Designing a nanobody against a RelE/ParE family toxin

The target is a type II toxin-antitoxin system RelE/ParE family toxin from Rhodobacterales: MKLHLKPRARADLLAIRAWGEDTWGPQRSREFLEGLIEAIERLLEFPHLGRARPAFFPGLRSIRYRGYVIFYIPEADRIEVIAVLHERRNQAALDFASRVEES

The starting nanobody, numbered sequentially along its chain, is: QVQLVESGGGSVQAGGSLRLSCAASGNTNSILEMGWFRQGPGKEREGVASINLITDKTYYTDSVKGRFTISQDNAKNTIYLQMNSLKPEDTAMYFCAGGYFYSKLIGNEKEAAYWGRGTQVTVSS

Predicted structure:
């Protein structure tokens, strides 16, 4: 099973790194991102660990990591990461269908 | 369909410097770690340095620590290897490799999904 990041999910992670570098400095931002990535990687062993979120998109699930919500869809051969959003962001306003349809 | 293209190899006297580049093109979104391997005359290929493209964390083999620096430019999908204080032992074909997020590339060569053709570095005494 492989980890696949949708383009905007990759952009989400890079934005979180940049924000952390500006806020905490490079070392703490790296440590935070490493923990976030480790949380995502657990989905390779436990694809259904997250909470089902069908109201946002069929098959969508989520897990939390320190103020962020990781949205993903488990597939037969991969975990598709759709978004990584701060928990205070209006998640209902996000266009999950558009993100899922990205190549 | 990912293509990795190395450049910057050449010949240099011991103590000199070279800078290698590796540009990734195609569907690069799945490449989350990139790095350099090398194969010297009569030797097995070995990891040199790698960088996680999301966290910016770097890894180095012991023989190059303090002399080589890996870096990235995310906007250009390119990594660099600055090689200083070169020694004849650094003579090798240098290969760029790219892999999935889950691997620590230079310790897990078989996890590399994409390879460049290599660029020759020759260090004379």

All the structures and binding effects described here come from computation, and none has been measured.

What happens when the nanobody takes Asn29Asp in CDR1 and Ile54Asp in CDR2?

Prediction: The predicted affinity is far lower than that of the starting design. Originally, binder Asn29 hydrogen-bonds to the backbone of target Leu5, while binder Ile54 rests against target Arg10, Leu13 and Ile37. The mutant has no reliable binding pose. Burying a carboxylate among nonpolar side chains is probably costly, but the two effects cannot be separated here.

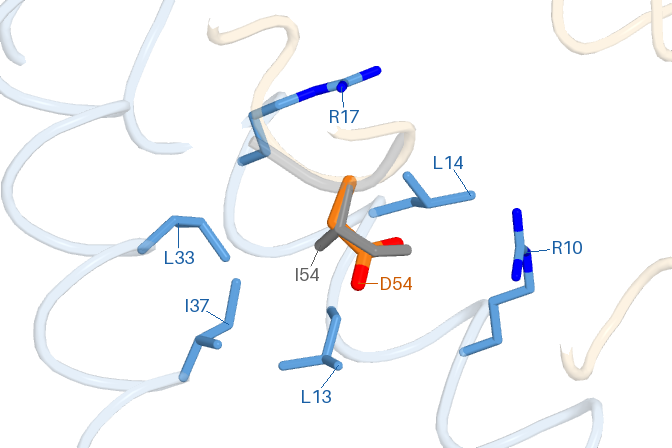
Ile54Asp, overlaid on the earlier pose, with the old side chain gray, the new one orange, and target Arg10, Leu13, Arg17 and Ile37 blue. Throughout, dashed lines are the polar contacts of just the one model drawn; the discussion ignores those that don't recur across predictions.

How does an aromatic ring at the same site, Ile54Tyr, compare with the starting design?

Prediction: It gives much lower predicted affinity. The nanobody cannot be placed on the target with confidence, so there are no new contacts to inspect. Tyrosine is longer and more rigid than isoleucine and may fit poorly between target Leu13 and Ile37.

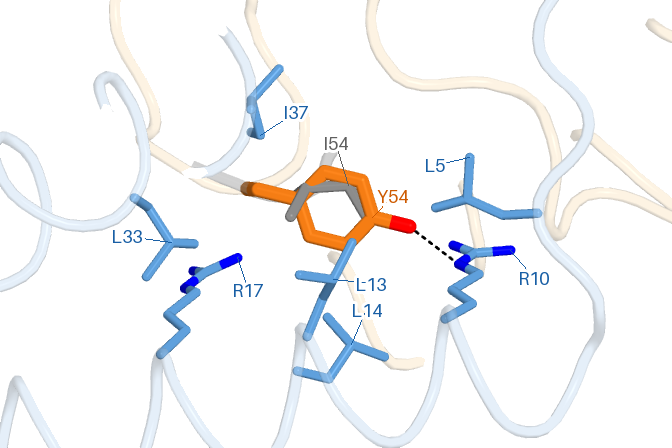
Ile54Tyr among target Leu5, Arg10, Leu13, Arg17 and Ile37.

What do Leu32Val in CDR1 and Thr55Asp in CDR2 do together?

Prediction: The pair lowers predicted affinity. Binder Val32 still meets target Leu5. Binder Asp55 keeps target Leu33 but trades Glu34 for Ile37, and the binder's Ile54 and Lys57 lose their packing against target Arg10 and Arg30, respectively. An acid near target Glu34 may unsettle the loop, though the shorter Val32 could also contribute.

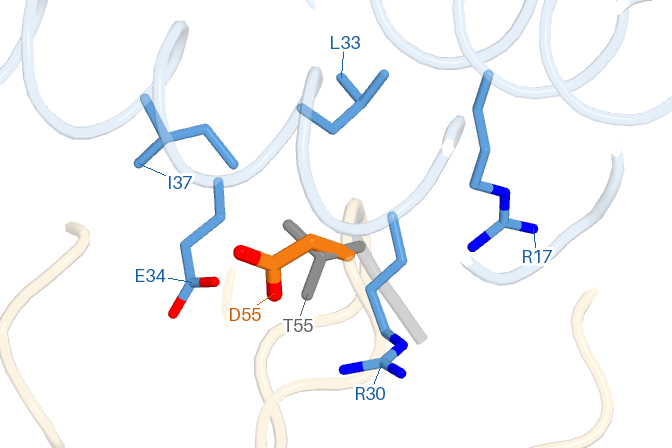
Thr55Asp beside target Arg30, Leu33, Glu34 and Ile37.

What if valine goes into both loops, as Asn29Val and Ile54Val?

Prediction: Predicted affinity is far lower, and the starting design remains the best design so far. No dependable pose emerges. Valine lacks the amide with which binder Asn29 can bond to the target backbone, and it is a carbon smaller than Ile54. Either loss could matter.

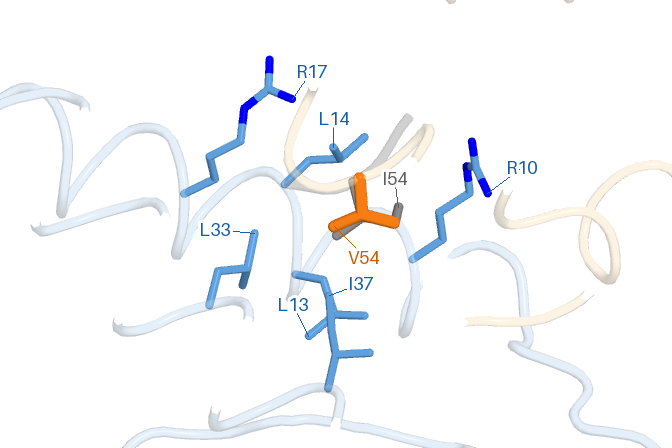
Ile54Val with target Arg10, Leu13, Arg17 and Ile37.

How does the design respond to Tyr102Phe and Ser103Arg in CDR3?

Prediction: Predicted affinity is higher, and both mutations are carried forward. Binder Tyr102 lay against target Glu41. Phe102 also reaches target Leu3 and Ile37, and its backbone hydrogen-bonds to Glu41. Removing the hydroxyl plausibly lets the ring settle on this nonpolar patch between strand and helix. Binder Arg103 makes no lasting contact, although this design alone cannot divide the credit.

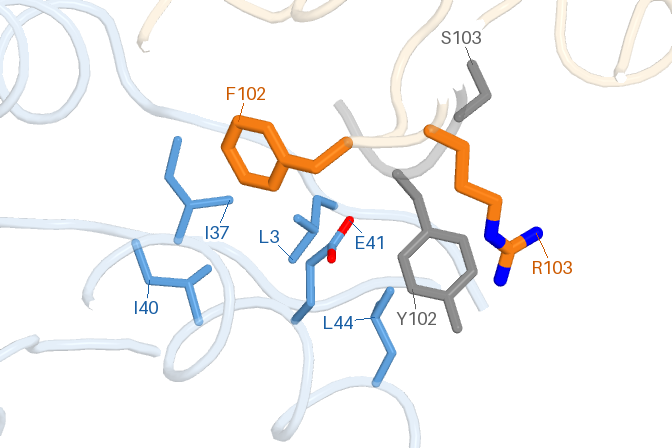
Tyr102Phe and Ser103Arg with target Leu3, Ile37, Ile40, Glu41 and Leu44.

What follows from adding Asp56Leu in CDR2 and Tyr100Asp in CDR3?

Prediction: With higher predicted affinity, this becomes the best design so far. Binder Asp56 only grazed target Arg17 and Arg30, whereas Leu56 lies against Arg17, whose long hydrocarbon stem can suit a nonpolar partner. Binder Asp100 replaces a faint contact to target Leu3 with a salt bridge to target Lys2. Either mutation, or both, may supply the gain.

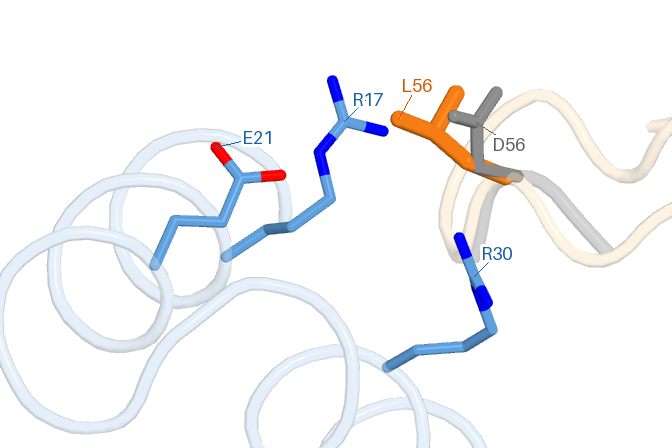
Asp56Leu near target Arg17, Glu21 and Arg30.

What is the effect of Thr28His and Ile31Thr in CDR1?

Prediction: This design has lower predicted affinity. Binder position 28 still only brushes target Arg10, and position 31 keeps its backbone hydrogen bond to that arginine. The bond to the backbone of target Leu5 passes from binder Asn29 to Ser30. That hints at a shifted loop, but the contacts do not clearly explain the loss.

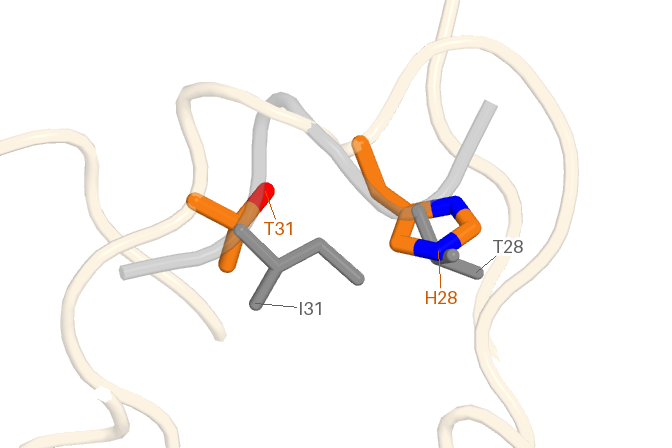
Ile31Thr and Thr28His, with no target residue close enough to be drawn.

Where does Asn52His, in CDR2, leave the design?

Prediction: Its predicted affinity is lower than that of the best design so far. Binder Asn52 just reaches target Ile37, while His52 has no stable contact, and binder Phe102 picks up target Ile40. These changes explain little, though the larger ring may be awkward within the loop.

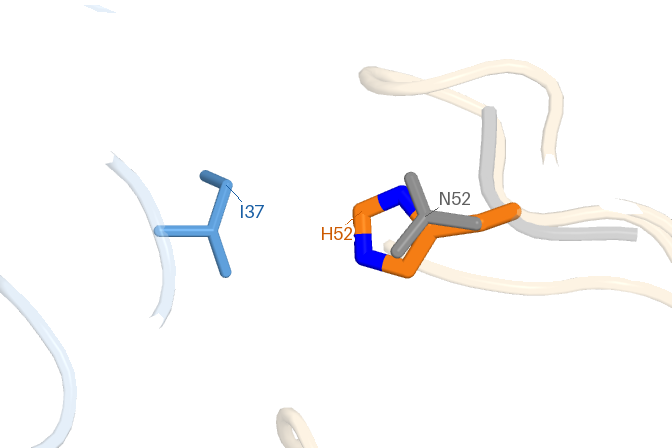
Asn52His with target Ile37.

What does Ile54Asp do on its own in the best design so far?

Prediction: It makes predicted affinity far lower. The packing of binder Ile54 against target Arg10, Leu13 and Ile37 gives way to a complex too uncertain to interpret. With the mutation isolated, there is firmer ground for inferring that this largely hydrophobic site disfavors a short, charged side chain, even with arginines nearby.

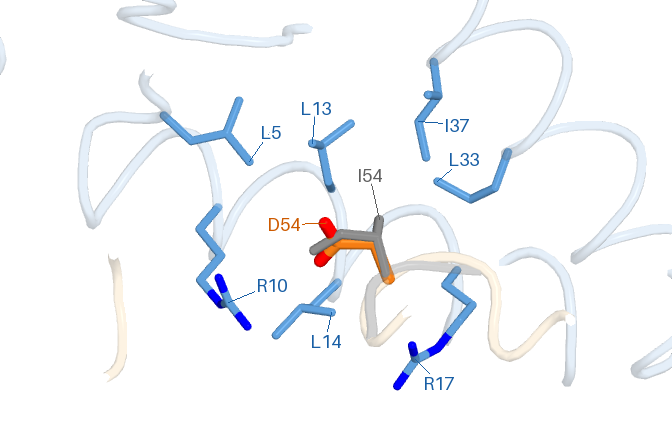
Ile54Asp, overlaid on the earlier pose, among target Leu5, Arg10, Leu13, Arg17 and Ile37.

How do two isoleucines, Thr28Ile and Leu56Ile, fare?

Prediction: Together they give much lower predicted affinity. Binder position 28 remains at the fringe of target Arg10. Binder Ile56 only skims target Arg17, Glu21 and Arg30, where leucine rested against Arg17, and binder Asn29 loses its bond to target Leu5. Isoleucine branches closer to the backbone and may not reach as leucine does, but the CDR1 mutation could share the blame.

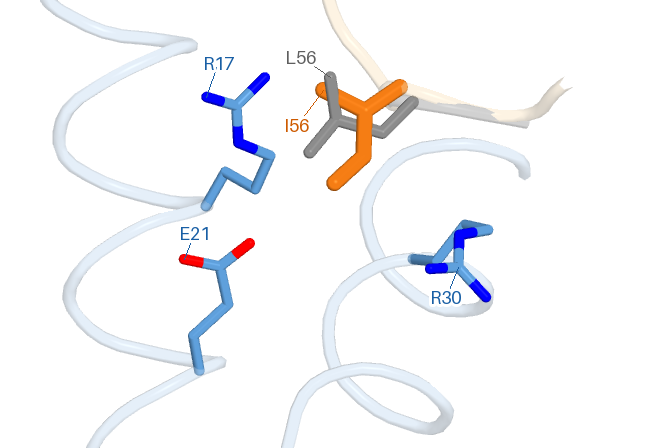
Leu56Ile near target Arg17, Glu21 and Arg30.

What happens when Thr55Val exchanges a hydroxyl for a methyl group?

Prediction: The exchange lowers predicted affinity. Binder Val55 keeps threonine's contacts with target Leu33 and Glu34 and adds Arg30 and Ile37, so lost packing is not the explanation. The hydroxyl may simply be better suited to a spot bordered by charged residues.

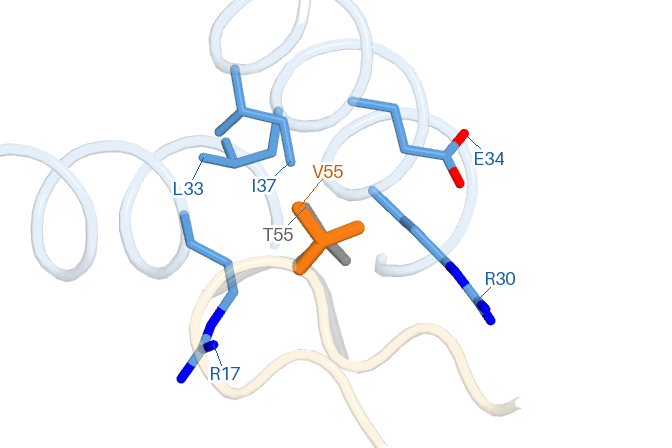
Thr55Val beside target Arg30, Leu33, Glu34 and Ile37.

What comes of pairing two large aromatics, Ile31Trp and Ile54Tyr?

Prediction: Predicted affinity comes out far lower. Binder Tyr54 keeps isoleucine's partners and also reaches target Leu5 and Leu14. In CDR1, however, Trp31 loses the backbone bond to target Arg10, Asn29 loses its bonds to target Leu5 and Arg10, and Leu32 leaves target Leu5. Extra bulk at either site may push CDR1 out of place.

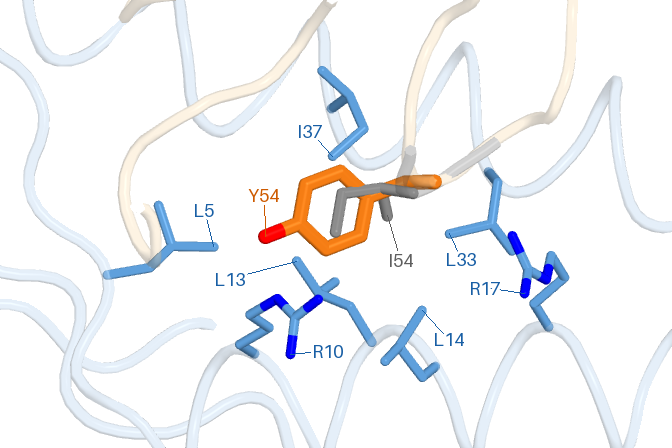
Ile54Tyr among target Leu5, Arg10, Leu13, Leu14, Arg17 and Ile37.

What if Leu32Asn and Phe102Asn bring amides into CDR1 and CDR3?

Prediction: The result is much lower predicted affinity. Binder Asn32 gives up packing with target Leu5 for a hydrogen bond to target Arg10, and binder Asn102 loses hold of target Leu3, Ile37 and Glu41. Binder Phe101 moves onto target Leu3, Leu5 and Ile37, while binder Ile54 loses Ile37. The rearrangement apparently cannot replace the original hydrophobic cover.

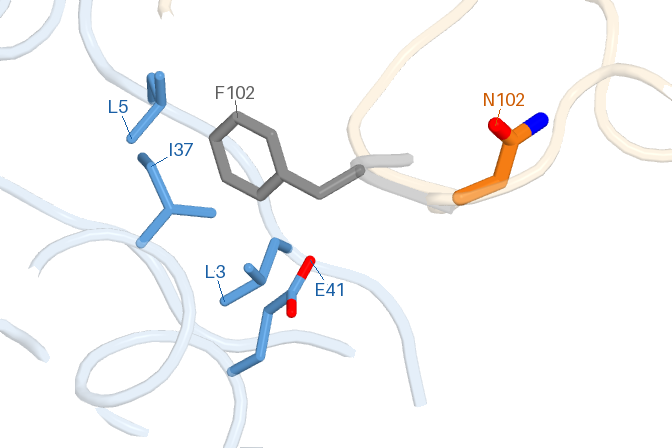
Phe102Asn with target Leu3, Leu5, Ile37 and Glu41.

How do Thr55Glu and Lys57His in CDR2 affect the design?

Prediction: They lower its predicted affinity. Binder Glu55 contacts target Leu33, Glu34 and Ile37, bringing its negative charge close to that of Glu34. Binder His57 hydrogen-bonds to the same glutamate, in place of lysine's salt bridge and its contact with target Arg30. Charge repulsion is a plausible cause, though neither mutation is isolated.

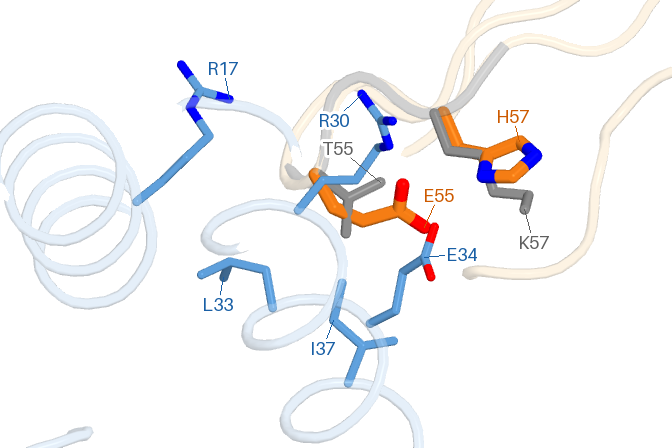
Thr55Glu and Lys57His beside target Arg30, Leu33, Glu34 and Ile37.

What does Lys57Ser do by itself?

Prediction: Predicted affinity is higher, so Ser57 joins the best design so far. Like lysine, it lies against target Arg30, and it exchanges the salt bridge with target Glu34 for a hydrogen bond. A small neutral side chain may satisfy the glutamate without holding a flexible, positive lysine beside an arginine.

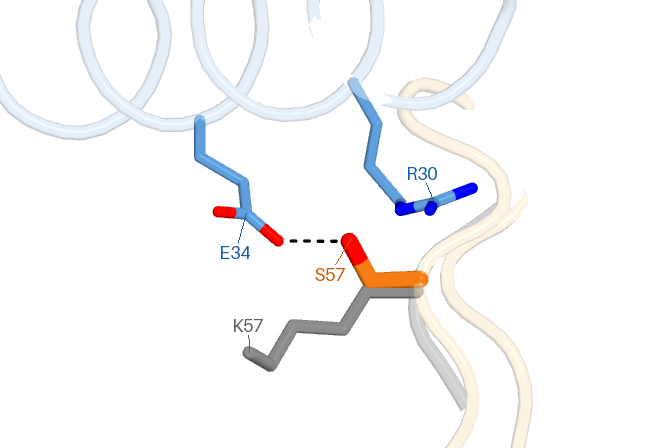
Lys57Ser with target Arg30 and Glu34.

What about Leu53His, earlier in the same loop?

Prediction: Here predicted affinity is far lower. Both leucine and histidine hydrogen-bond to target Arg17 through the backbone, so the contacts do not account for the result. Leucine may help to shape the binder's own loops.

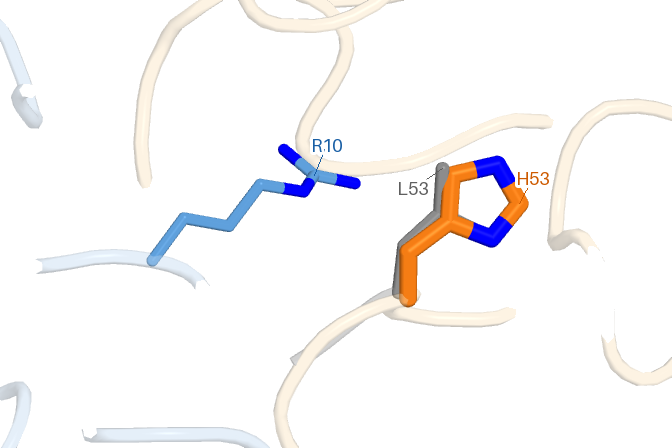
Leu53His with target Arg10.

What happens if Phe102Tyr restores the starting residue while binder Arg103 stays?

Prediction: The reversal gives lower predicted affinity. Binder Tyr102 keeps target Ile37 and Glu41 but loses Leu3, while binder Ile54 gains target Leu5. Because only position 102 changes, this supports the inference that the patch prefers a ring without a hydroxyl.

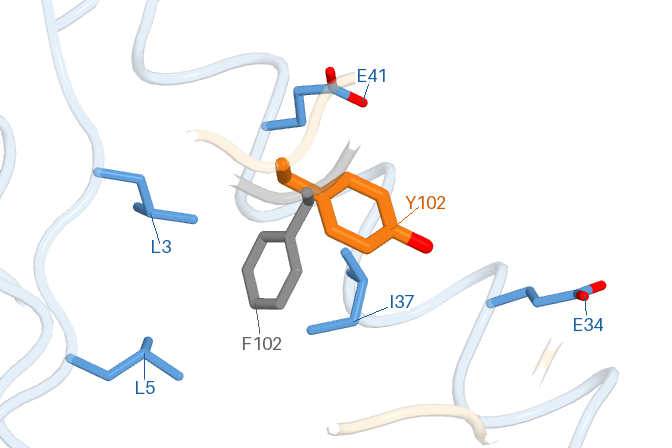
Phe102Tyr among target Leu3, Leu5, Glu34, Ile37 and Glu41.

How does Leu32Glu combine with Phe102Leu?

Prediction: The combination has much lower predicted affinity. Binder Glu32 makes only glancing contact with target Leu5 and Arg10, and binder Leu102 holds target Leu3 and Glu41 but misses Ile37. Binder Asn29 also loses target Leu5 and Pro7, and binder Ile54 loses Ile37. A charge at one site and a smaller side chain at the other probably leave the nonpolar surface poorly covered.

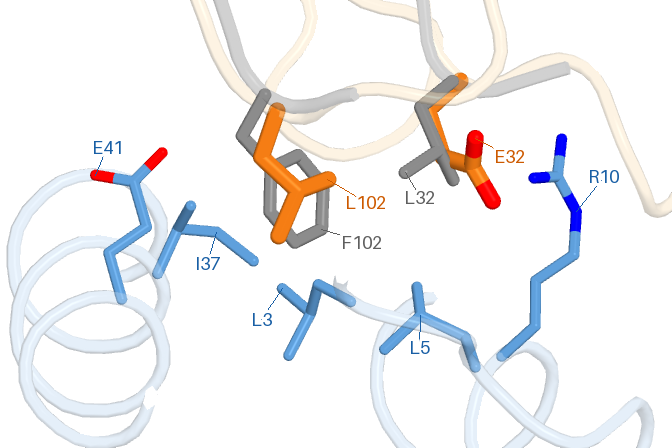
Phe102Leu and Leu32Glu with target Leu3, Leu5, Arg10, Ile37 and Glu41.

What do Leu32Ile and Ile54Val do, given that both keep a hydrocarbon side chain?

Prediction: Predicted affinity is far lower. Binder Ile32 still meets target Leu5. Binder Val54 retains target Leu13 and the backbone bond to Arg17 but no longer reaches Arg10 or Ile37. This suggests that valine underfills the site, although a cost from Leu32Ile cannot be excluded.

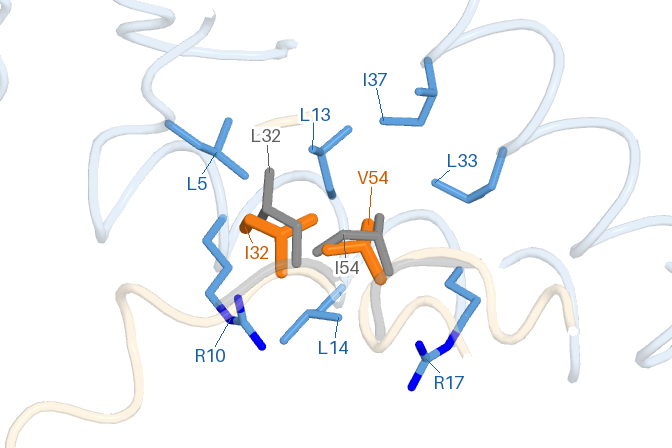
Ile54Val and Leu32Ile among target Leu5, Arg10, Leu13, Arg17 and Ile37.

The best design overall carries Asp56Leu, Lys57Ser, Tyr100Asp, Tyr102Phe and Ser103Arg. Its predicted affinity is far higher than that of the starting design, and its interface is modelled with confidence. Its sequence is: QVQLVESGGGSVQAGGSLRLSCAASGNTNSILEMGWFRQGPGKEREGVASINLITLSTYYTDSVKGRFTISQDNAKNTIYLQMNSLKPEDTAMYFCAGGDFFRKLIGNEKEAAYWGRGTQVTVSS

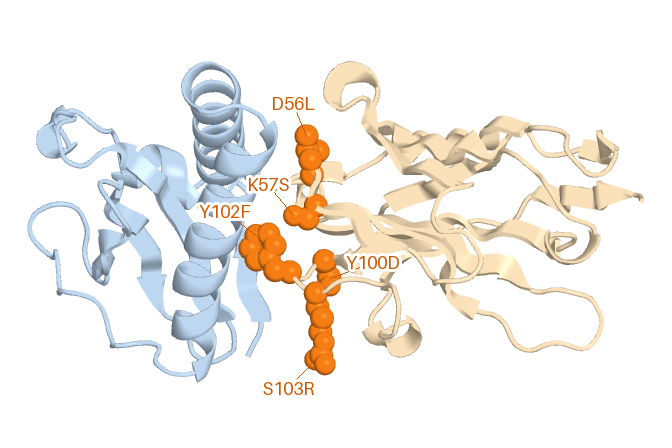
The whole final complex, with the target pale blue, the binder pale orange and the side chains that differ from the start as orange spheres.

The predictions favor a binder that covers the target's nonpolar strand and helix surfaces with closely fitting hydrophobic side chains. Binder Ile54 sits against target Arg10, Leu13 and Ile37, and every design that replaces it has far lower predicted affinity. Binder Phe102 covers target Leu3, Ile37 and Glu41. Binder Leu32 on target Leu5 and binder Leu56 on target Arg17 also appear favored, though they are only tested in paired mutations.

Around this core, the predictions favor neutral polar side chains: binder Asn29 at the backbone of target Leu5, and binder Thr55 and Ser57 beside target Glu34. The binder's backbone bonds to target Arg10 from positions 29 and 31 and to target Arg17 from positions 53 and 54, and Leu53 is worth keeping even though its contact is through the backbone. Binder Asp100 and Arg103 have no established benefit of their own, and neither makes a steady contact in the final complex.

The predictions disfavor aspartate or tyrosine at binder position 54, histidine at 52 or 53, valine at 55 and tyrosine at 102. Paired mutations also argue against valine at 54, acids at 55, polar residues at 32 and smaller side chains at 102. Added contacts alone are a poor guide, especially when they come at the cost of the hydrogen bonds made by CDR1.